# Editing an antibody Fv against a Streptomyces isomerase

The target was an isomerase from Streptomyces, possibly a single domain of it.

Target sequence: MSDITTTVTQYLALWNETDADKRAAGIAELFAPDAPYIDPLAAVEGHEGFGAVVAGAQEQFKGLSFELHGTVDTHHNLARFQWGLVTAPGTEPVAIGFDVLVTGDDGRIKGVYGFLDKVPGA

Starting Fv, numbered sequentially along each chain: VH: EVKLEESGGGLVQPGGSMKLSCVASGFTFSEKDMNWVRQSPEKGLDWVAEILTKKQGGVTHYAESVKGRFTISRDDSKNSVYLQMNNLRPEDTGIYYCTPAEPSESYWGQGTLVTVSA VL: DVVMTQTPLSLPVSLGDQASISCRSSQSPGLFALFVYIHWFLQKPGQSPKLLIYKASNRASGVPERFSGSGSGTDFTLKISRVEAEDLGVYFCSQSRLFSWTFGGGTKLEIK

This is the structural model for those sequences.
Amino acid sequence: MSDITTTVTQYLALWNETDADKRAAGIAELFAPDAPYIDPLAAVEGHEGFGAVVAGAQEQFKGLSFELHGTVDTHHNLARFQWGLVTAPGTEPVAIGFDVLVTGDDGRIKGVYGFLDKVPGA
Amino acid sequence: EVKLEESGGGLVQPGGSMKLSCVASGFTFSEKDMNWVRQSPEKGLDWVAEILTKKQGGVTHYAESVKGRFTISRDDSKNSVYLQMNNLRPEDTGIYYCTPAEPSESYWGQGTLVTVSA
Amino acid sequence: DVVMTQTPLSLPVSLGDQASISCRSSQSPGLFALFVYIHWFLQKPGQSPKLLIYKASNRASGVPERFSGSGSGTDFTLKISRVEAEDLGVYFCSQSRLFSWTFGGGTKLEIK
């Protein structure tokens, strides 16, 4: 049985999935069809929109991976958490983001709303 | 006051080796990524290499033109960054600067001249 | 492979003139523009480069208000509202990306 913490883990794994077909399948499984993804850098909707954001991030951040930073705080259908962009597991992140992730009744992601808490060179 | 002092340059023949040093003061060196940048009349300013902080894994990055020939390293106990240069080419000639990778506080020393000539 | 193109290469002025220097990046910053920064440097004769403008429009400490930076995407501009003798030298734009840094070819600001 998947809960919203499991959904957050699966969501972060998509950012690290370099196989385009596996990533697209994972997005289709995890996201509602029209789900918005909004952060300071992009505002998109739907599976193709989110997939393009992830692909672009992977191209720009080669050699880095996304990992959970701290814990996932949840209530009802909401999760908030930080993530880190790291050079290796457990190193100090070069960037830290903060996301709110919203699920629908079927457990699929209905929206992700992000902020950046630490940026490189800032 | 921030100070950066590059040293170790000089005349070297093509194919030779040389090690540059940079001693920094006036900021917390261990918390800053460090760069080497070089300048020549022919090519202008040209980024060479970067080393991240030890906390971020001490990871190094290089310009394609020097990859495999140059090695950047740091010693936080001496507030120093180094550039080991091997298999030097005439195109490597220039004034070499070290600078912290901090956009709002980009400071440069006077540089050290490297001349690669037969 | 980012290329930074500056125009003009030489900019002759009279003291008190306005001056404008352009910098163009060969690549859009893409969806992650916040991690891509434009910086401007001034190198006076016989000196090392000094930071003038960071992150496209922020003046470094001690930089006079007559200097301003603007632009986004691929096109950036440095303006000097009234050129003074101390402003003469070579201006460089640069773009920092995660794990790389690229400089423009420079613009020499000189007296007519």

All structures and binding outcomes here are computational predictions, not assay results.

## Design 1: light-chain phenylalanine 35 to methionine and lysine 55 to phenylalanine

These edits, in CDR-L1 and CDR-L2 respectively, left predicted binding about unchanged. Met35 kept the phenylalanine's contacts with target Leu116 and Pro120 but lost Phe61 and Val119. Position 55 went from grazing the target's C-terminus to no steady contact. The lost packing carried no evident cost, and the starting design remained the running best.

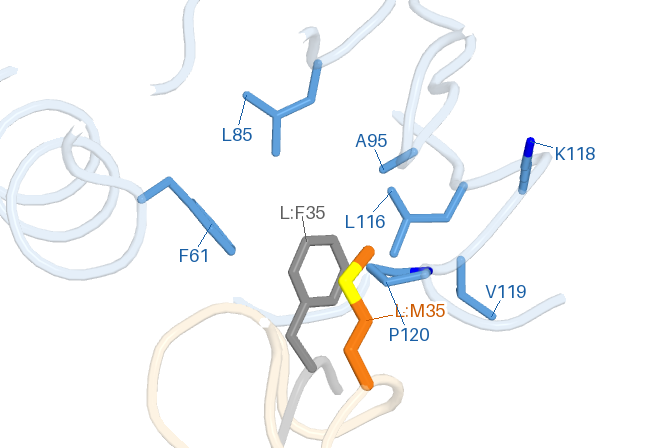
Light-chain phenylalanine 35 to methionine near target Phe61, Leu116 and Pro120, with the old side chain gray, the new orange and target residues blue. Dashes in these pictures mark polar contacts in a single prediction; the discussion ignores those that don't recur across predictions.

## Design 2: heavy-chain glutamine 56 to glutamate and glycine 57 to methionine

This CDR-H2 variant was predicted to bind far worse and was dropped. Gln56 had made a backbone hydrogen bond with target Thr87 and packed against Glu92 and Val94, while Gly57 had brushed Thr87 and Thr91. The variant could not be placed reliably, so repulsion from target Glu92 and lost loop flexibility were only possible explanations.

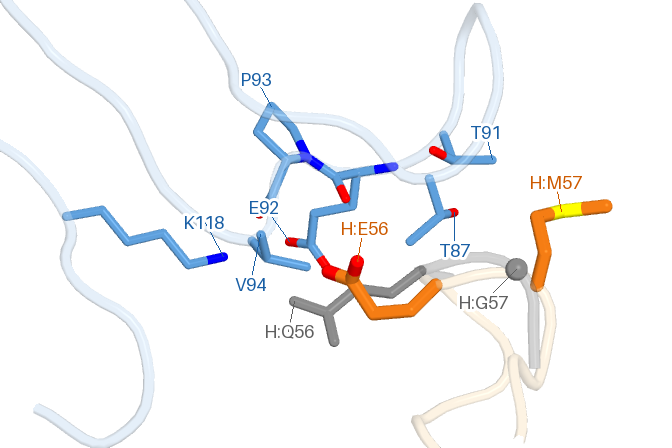
Heavy-chain glutamine 56 to glutamate and glycine 57 to methionine, overlaid on the earlier pose near target Thr87 and Glu92.

## Design 3: light-chain leucine 31 to threonine and phenylalanine 32 to tyrosine

The modelled interaction got stronger with these CDR-L1 edits, making this the running best. Phe32 had lain against target Leu41, Ala57, Gln60 and Phe61. Tyr32 hydrogen-bonded to target Asp39 and packed against Leu41, Ala42, Val53, Gly56 and Ala57, while light-chain Leu34 took over the Gln60 backbone hydrogen bond and Phe61 contact. Thr31 lost the leucine's contact with target Val53. A hydroxyl-bearing ring plausibly suited this largely nonpolar patch bordered by an aspartate, though neither edit was tested alone.

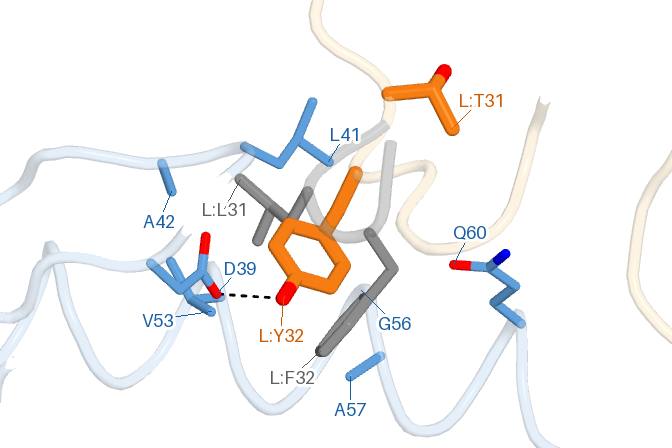
Light-chain phenylalanine 32 to tyrosine and leucine 31 to threonine near target Asp39 and Val53, with the old binder overlaid on the new pose.

## Design 4: light-chain tyrosine 32 to glutamine and phenylalanine 99 to leucine

The pair was expected to reduce affinity and was not kept. Gln32 retained only target Leu41, losing the Asp39 bond. In CDR-L3, Leu99 left target Leu64 and merely skimmed Gln60 and Lys62. Removing either ring could have mattered.

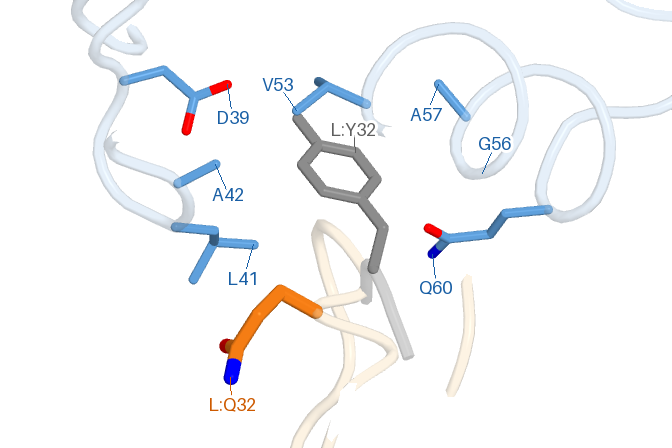
Light-chain tyrosine 32 to glutamine near target Asp39, Leu41 and Val53.

## Design 5: heavy-chain aspartate 33 to phenylalanine and light-chain leucine 98 to glycine

Predicted binding was worse, and design 3 remained the running best. In CDR-H1, Phe33 packed against target Pro120 and Gly121, where aspartate had hardly reached. In CDR-L3, Gly98 gave up the leucine's packing on target Phe61 and Pro120. Light-chain Phe99 picked up both, but apparently did not compensate.

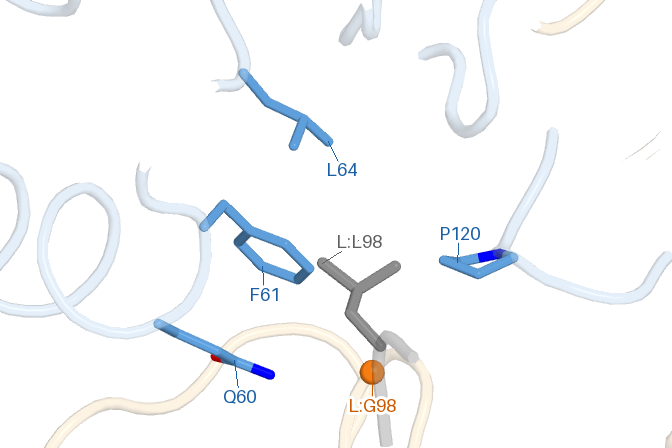
Light-chain leucine 98 to glycine near target Phe61 and Pro120.

## Design 6: light-chain tyrosine 32 to phenylalanine, valine 36 to threonine and serine 100 to threonine

These edits were predicted to impair binding and were discarded. Phe32 lost the bond to target Asp39 and the surrounding packing, resting only against Gln60. Position 36 lost a faint contact with that glutamine, and position 100 had no steady contact either way. This suggested that the hydroxyl positioned the ring, without isolating its effect.

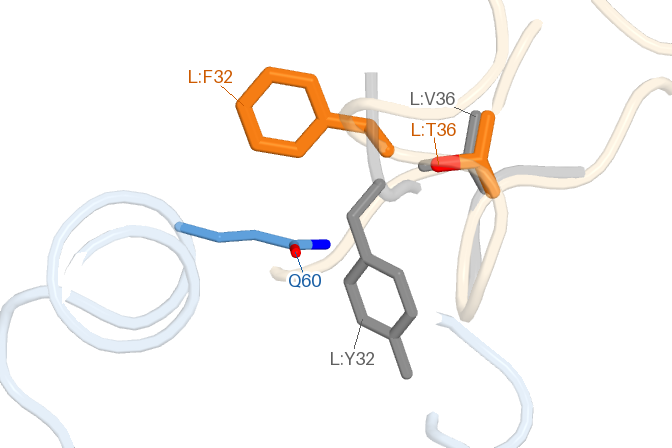
Light-chain tyrosine 32 to phenylalanine and valine 36 to threonine near target Gln60, with the old binder overlaid on the new pose.

## Design 7: heavy-chain threonine 53 to arginine and proline 103 to alanine

This design was predicted to bind better and became the running best. In CDR-H2, Thr53 had scarcely reached target Glu92. Arg53 formed a salt bridge with it and hydrogen-bonded to the target Ala122 backbone, despite the nearby positive charge of Lys118. Heavy-chain Gln56 also gained a hydrogen bond to Glu92. In CDR-H3, Ala103 lost a marginal contact with target Gly121. Charge pairing was the likelier contributor, although the edits came together.

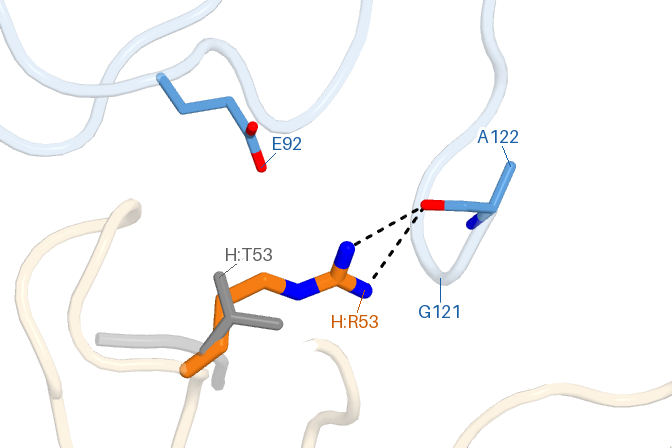
Heavy-chain threonine 53 to arginine near target Glu92, Gly121 and Ala122.

## Design 8: light-chain tyrosine 32 to leucine and phenylalanine 99 to asparagine

The modelled interaction got much weaker, so neither edit was kept. Leu32 held only target Leu41, and Asn99 lost Leu64. Hydrophobicity alone seemed insufficient at position 32, though the second missing ring confounded that reading.

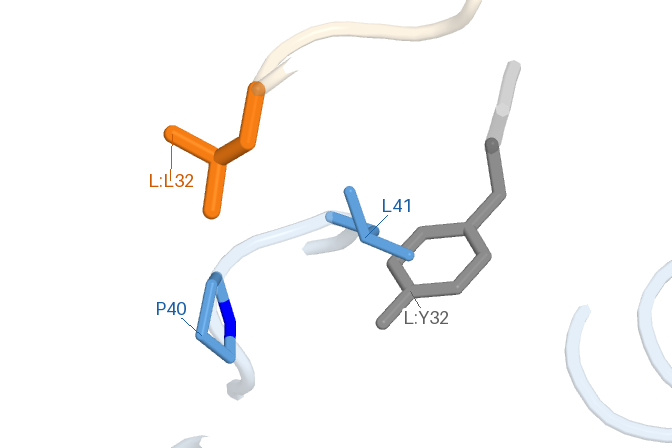
Light-chain tyrosine 32 to leucine near target Pro40 and Leu41, with the old binder overlaid on the new pose.

## Design 9: light-chain alanine 33 to threonine and leucine 34 to arginine

Expected affinity fell sharply with this CDR-L1 pair, which was set aside. Arg34 kept target Leu116 and reached Val119, but lost Leu41, Phe61 and the backbone hydrogen bond with Gln60. Position 33 stayed peripheral. A charge probably fitted poorly among these nonpolar side chains.

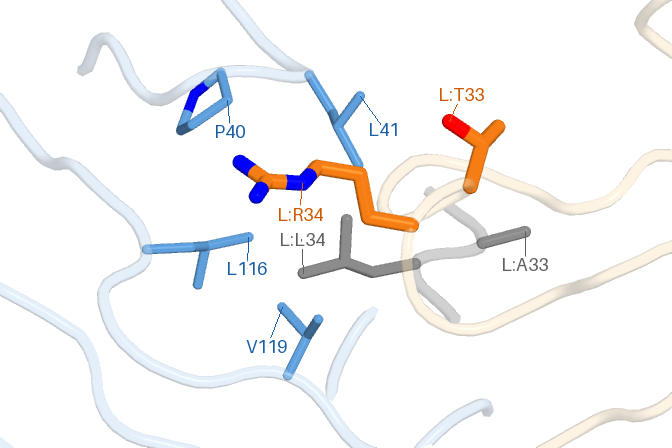
Light-chain leucine 34 to arginine and alanine 33 to threonine near target Leu41 and Leu116, with the old binder overlaid on the new pose.

## Design 10: heavy-chain arginine 53 to leucine and light-chain tyrosine 32 to lysine

The variant was predicted to bind much worse and was dropped. Leu53 lost the arginine's bonds to target Glu92 and Ala122. Lys32 only grazed target Ala52 and Gln60, without pairing with Asp39. Heavy-chain Lys55 gained a salt bridge to Glu92, apparently too little to offset both losses.

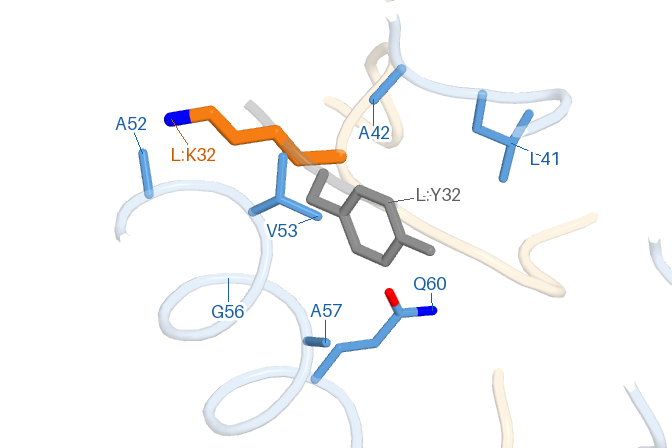
Light-chain tyrosine 32 to lysine near target Leu41, Ala52 and Gln60.

## Design 11: heavy-chain leucine 52 to threonine and light-chain alanine 33 to glycine

These edits were predicted to impair binding severely, leaving design 7 the running best. Both removed only faint contacts: Leu52 in CDR-H2 with target Thr87 and Val94, and Ala33 with target Leu41 and Gln60. However, light-chain Tyr32 lost its bond to target Asp39, suggesting an indirect change in loop shape.

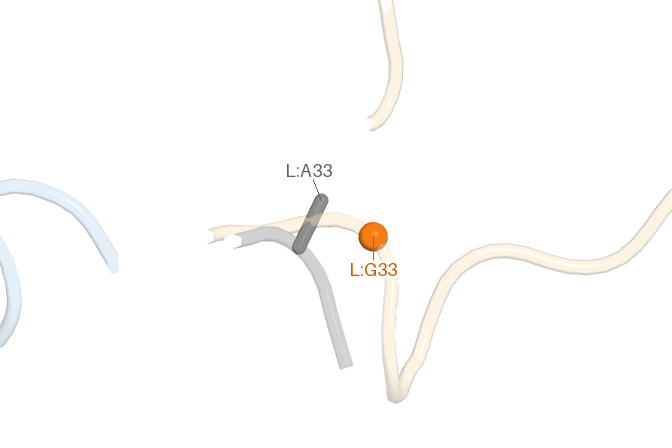
Light-chain alanine 33 to glycine, with the old binder overlaid on the new pose and no target residue close enough to draw.

## Design 12: heavy-chain alanine 101 to threonine, light-chain alanine 33 to serine and light-chain arginine 97 to asparagine

The combination was expected to enhance affinity and became the running best. Thr101 in CDR-H3 newly brushed target Gly121, Ser33 still grazed Leu41, and position 97 in CDR-L3 remained without steady contact. Elsewhere, heavy-chain Arg53 gained a hydrogen bond to the target Gly121 backbone, and light-chain Thr31 and Tyr32 gained packing on target Gln60 and Phe61, respectively. Light-chain Leu34 lost its Gln60 bond. The edited residues' own contacts did not explain the gain.

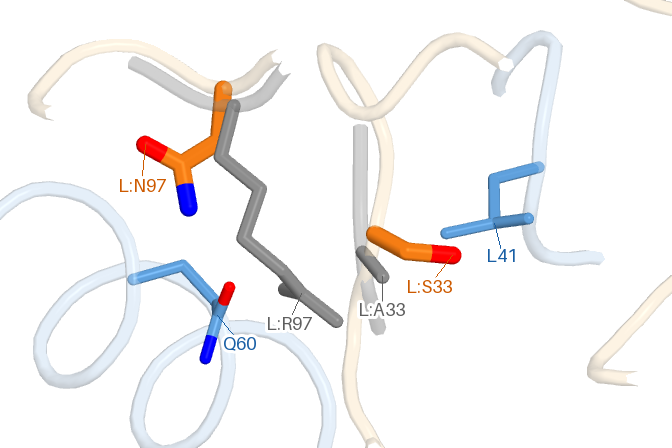
Light-chain alanine 33 to serine and arginine 97 to asparagine, with target Leu41 and Gln60.

## Design 13: heavy-chain leucine 52 to tryptophan, light-chain leucine 34 to lysine and light-chain tyrosine 37 to proline

Predicted binding was far worse, and the edits were discarded. No dependable pose emerged. Leu34 had packed against target Pro40, Leu41, Phe61 and Leu116, so lysine may have clashed chemically as arginine seemed to. The other positions had been peripheral, but added bulk or a CDR-L1 proline could have distorted their loops.

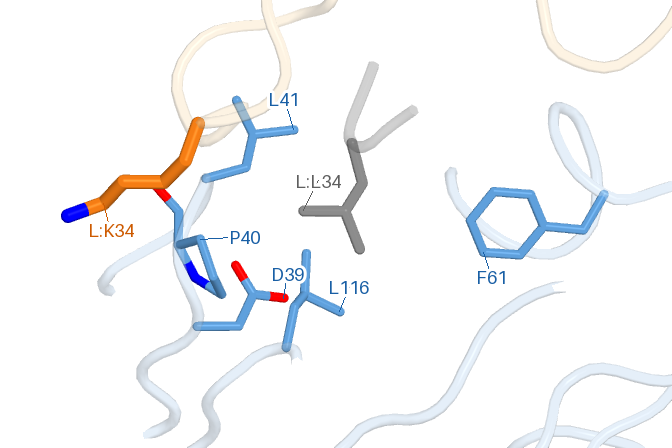
Light-chain leucine 34 to lysine, overlaid on the earlier pose near target Leu41, Phe61 and Leu116.

## Design 14: heavy-chain glutamine 56 to aspartate and light-chain tyrosine 32 to glutamine

This pair was expected to reduce affinity greatly and was not kept. Gln56 had hydrogen-bonded to target Thr87, Glu92 and Pro93, and Tyr32 to target Asp39. With both replaced, the pose was uncertain and the cost could not be divided between them.

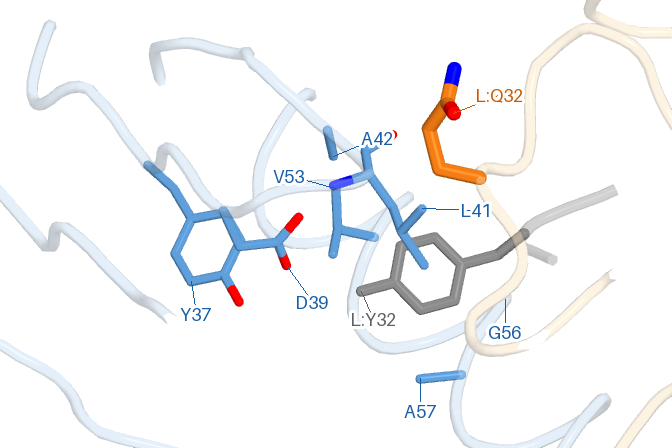
Light-chain tyrosine 32 to glutamine near target Asp39, Leu41 and Val53.

## Design 15: heavy-chain leucine 52 to valine, heavy-chain glutamine 56 to glutamate and light-chain tyrosine 37 to aspartate

The modelled interaction became far weaker, and the design was dropped. It had no trustworthy pose. Leu52 and Tyr37 had made only glancing contacts, whereas Glu56 again put an acid where glutamine had met target Glu92. Repulsion fitted every acidic variant there, though each carried other edits.

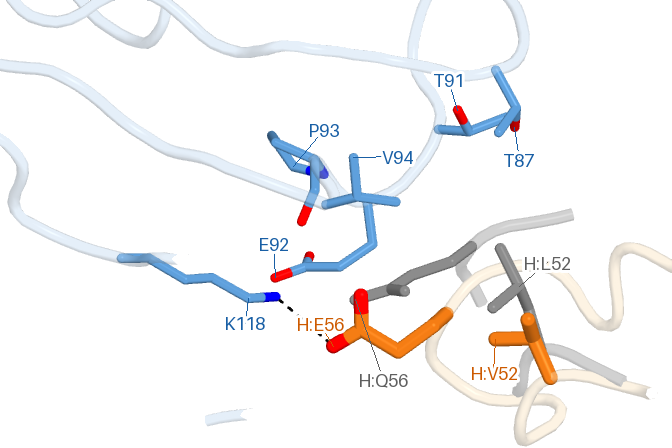
Heavy-chain glutamine 56 to glutamate and leucine 52 to valine near target Thr87, Glu92 and Val94.

## The resulting Fv

Design 12 was best overall, combining its own edits with those of designs 3 and 7. It was predicted to bind far better than the start, with a confidently modelled interface.

Final sequence: VH: EVKLEESGGGLVQPGGSMKLSCVASGFTFSEKDMNWVRQSPEKGLDWVAEILRKKQGGVTHYAESVKGRFTISRDDSKNSVYLQMNNLRPEDTGIYYCTPTEASESYWGQGTLVTVSA VL: DVVMTQTPLSLPVSLGDQASISCRSSQSPGTYSLFVYIHWFLQKPGQSPKLLIYKASNRASGVPERFSGSGSGTDFTLKISRVEAEDLGVYFCSQSNLFSWTFGGGTKLEIK

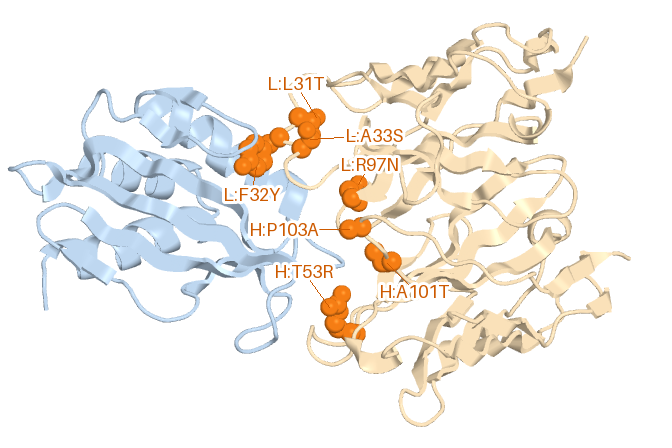
The final complex, with the target pale blue, the binder pale orange and side chains differing from the start as orange spheres.

## What the predictions favored

On the light chain, the predictions favored tyrosine at 32, bonding to target Asp39 while packing against Leu41, Val53, Gly56, Ala57 and Phe61. Nonpolar Leu34, Phe35, Leu98 and Phe99 covered the target surface around Phe61, Leu64, Leu116 and Pro120, with methionine apparently tolerated at 35.

On the heavy chain, they favored a long positive side chain at 53 and a neutral hydrogen-bonding one at 56, with Arg53 and Gln56 both engaging target Glu92. Lys55 added a backbone bond there.

They disfavored designs with acids at heavy-chain 56, positive charges at light-chain 34, replacements for light-chain Tyr32, or smaller residues at light-chain 98 and 99. Every design altering heavy-chain Leu52 also fared poorly, despite its faint contacts. Because edits always came in groups, these preferences remained inferences.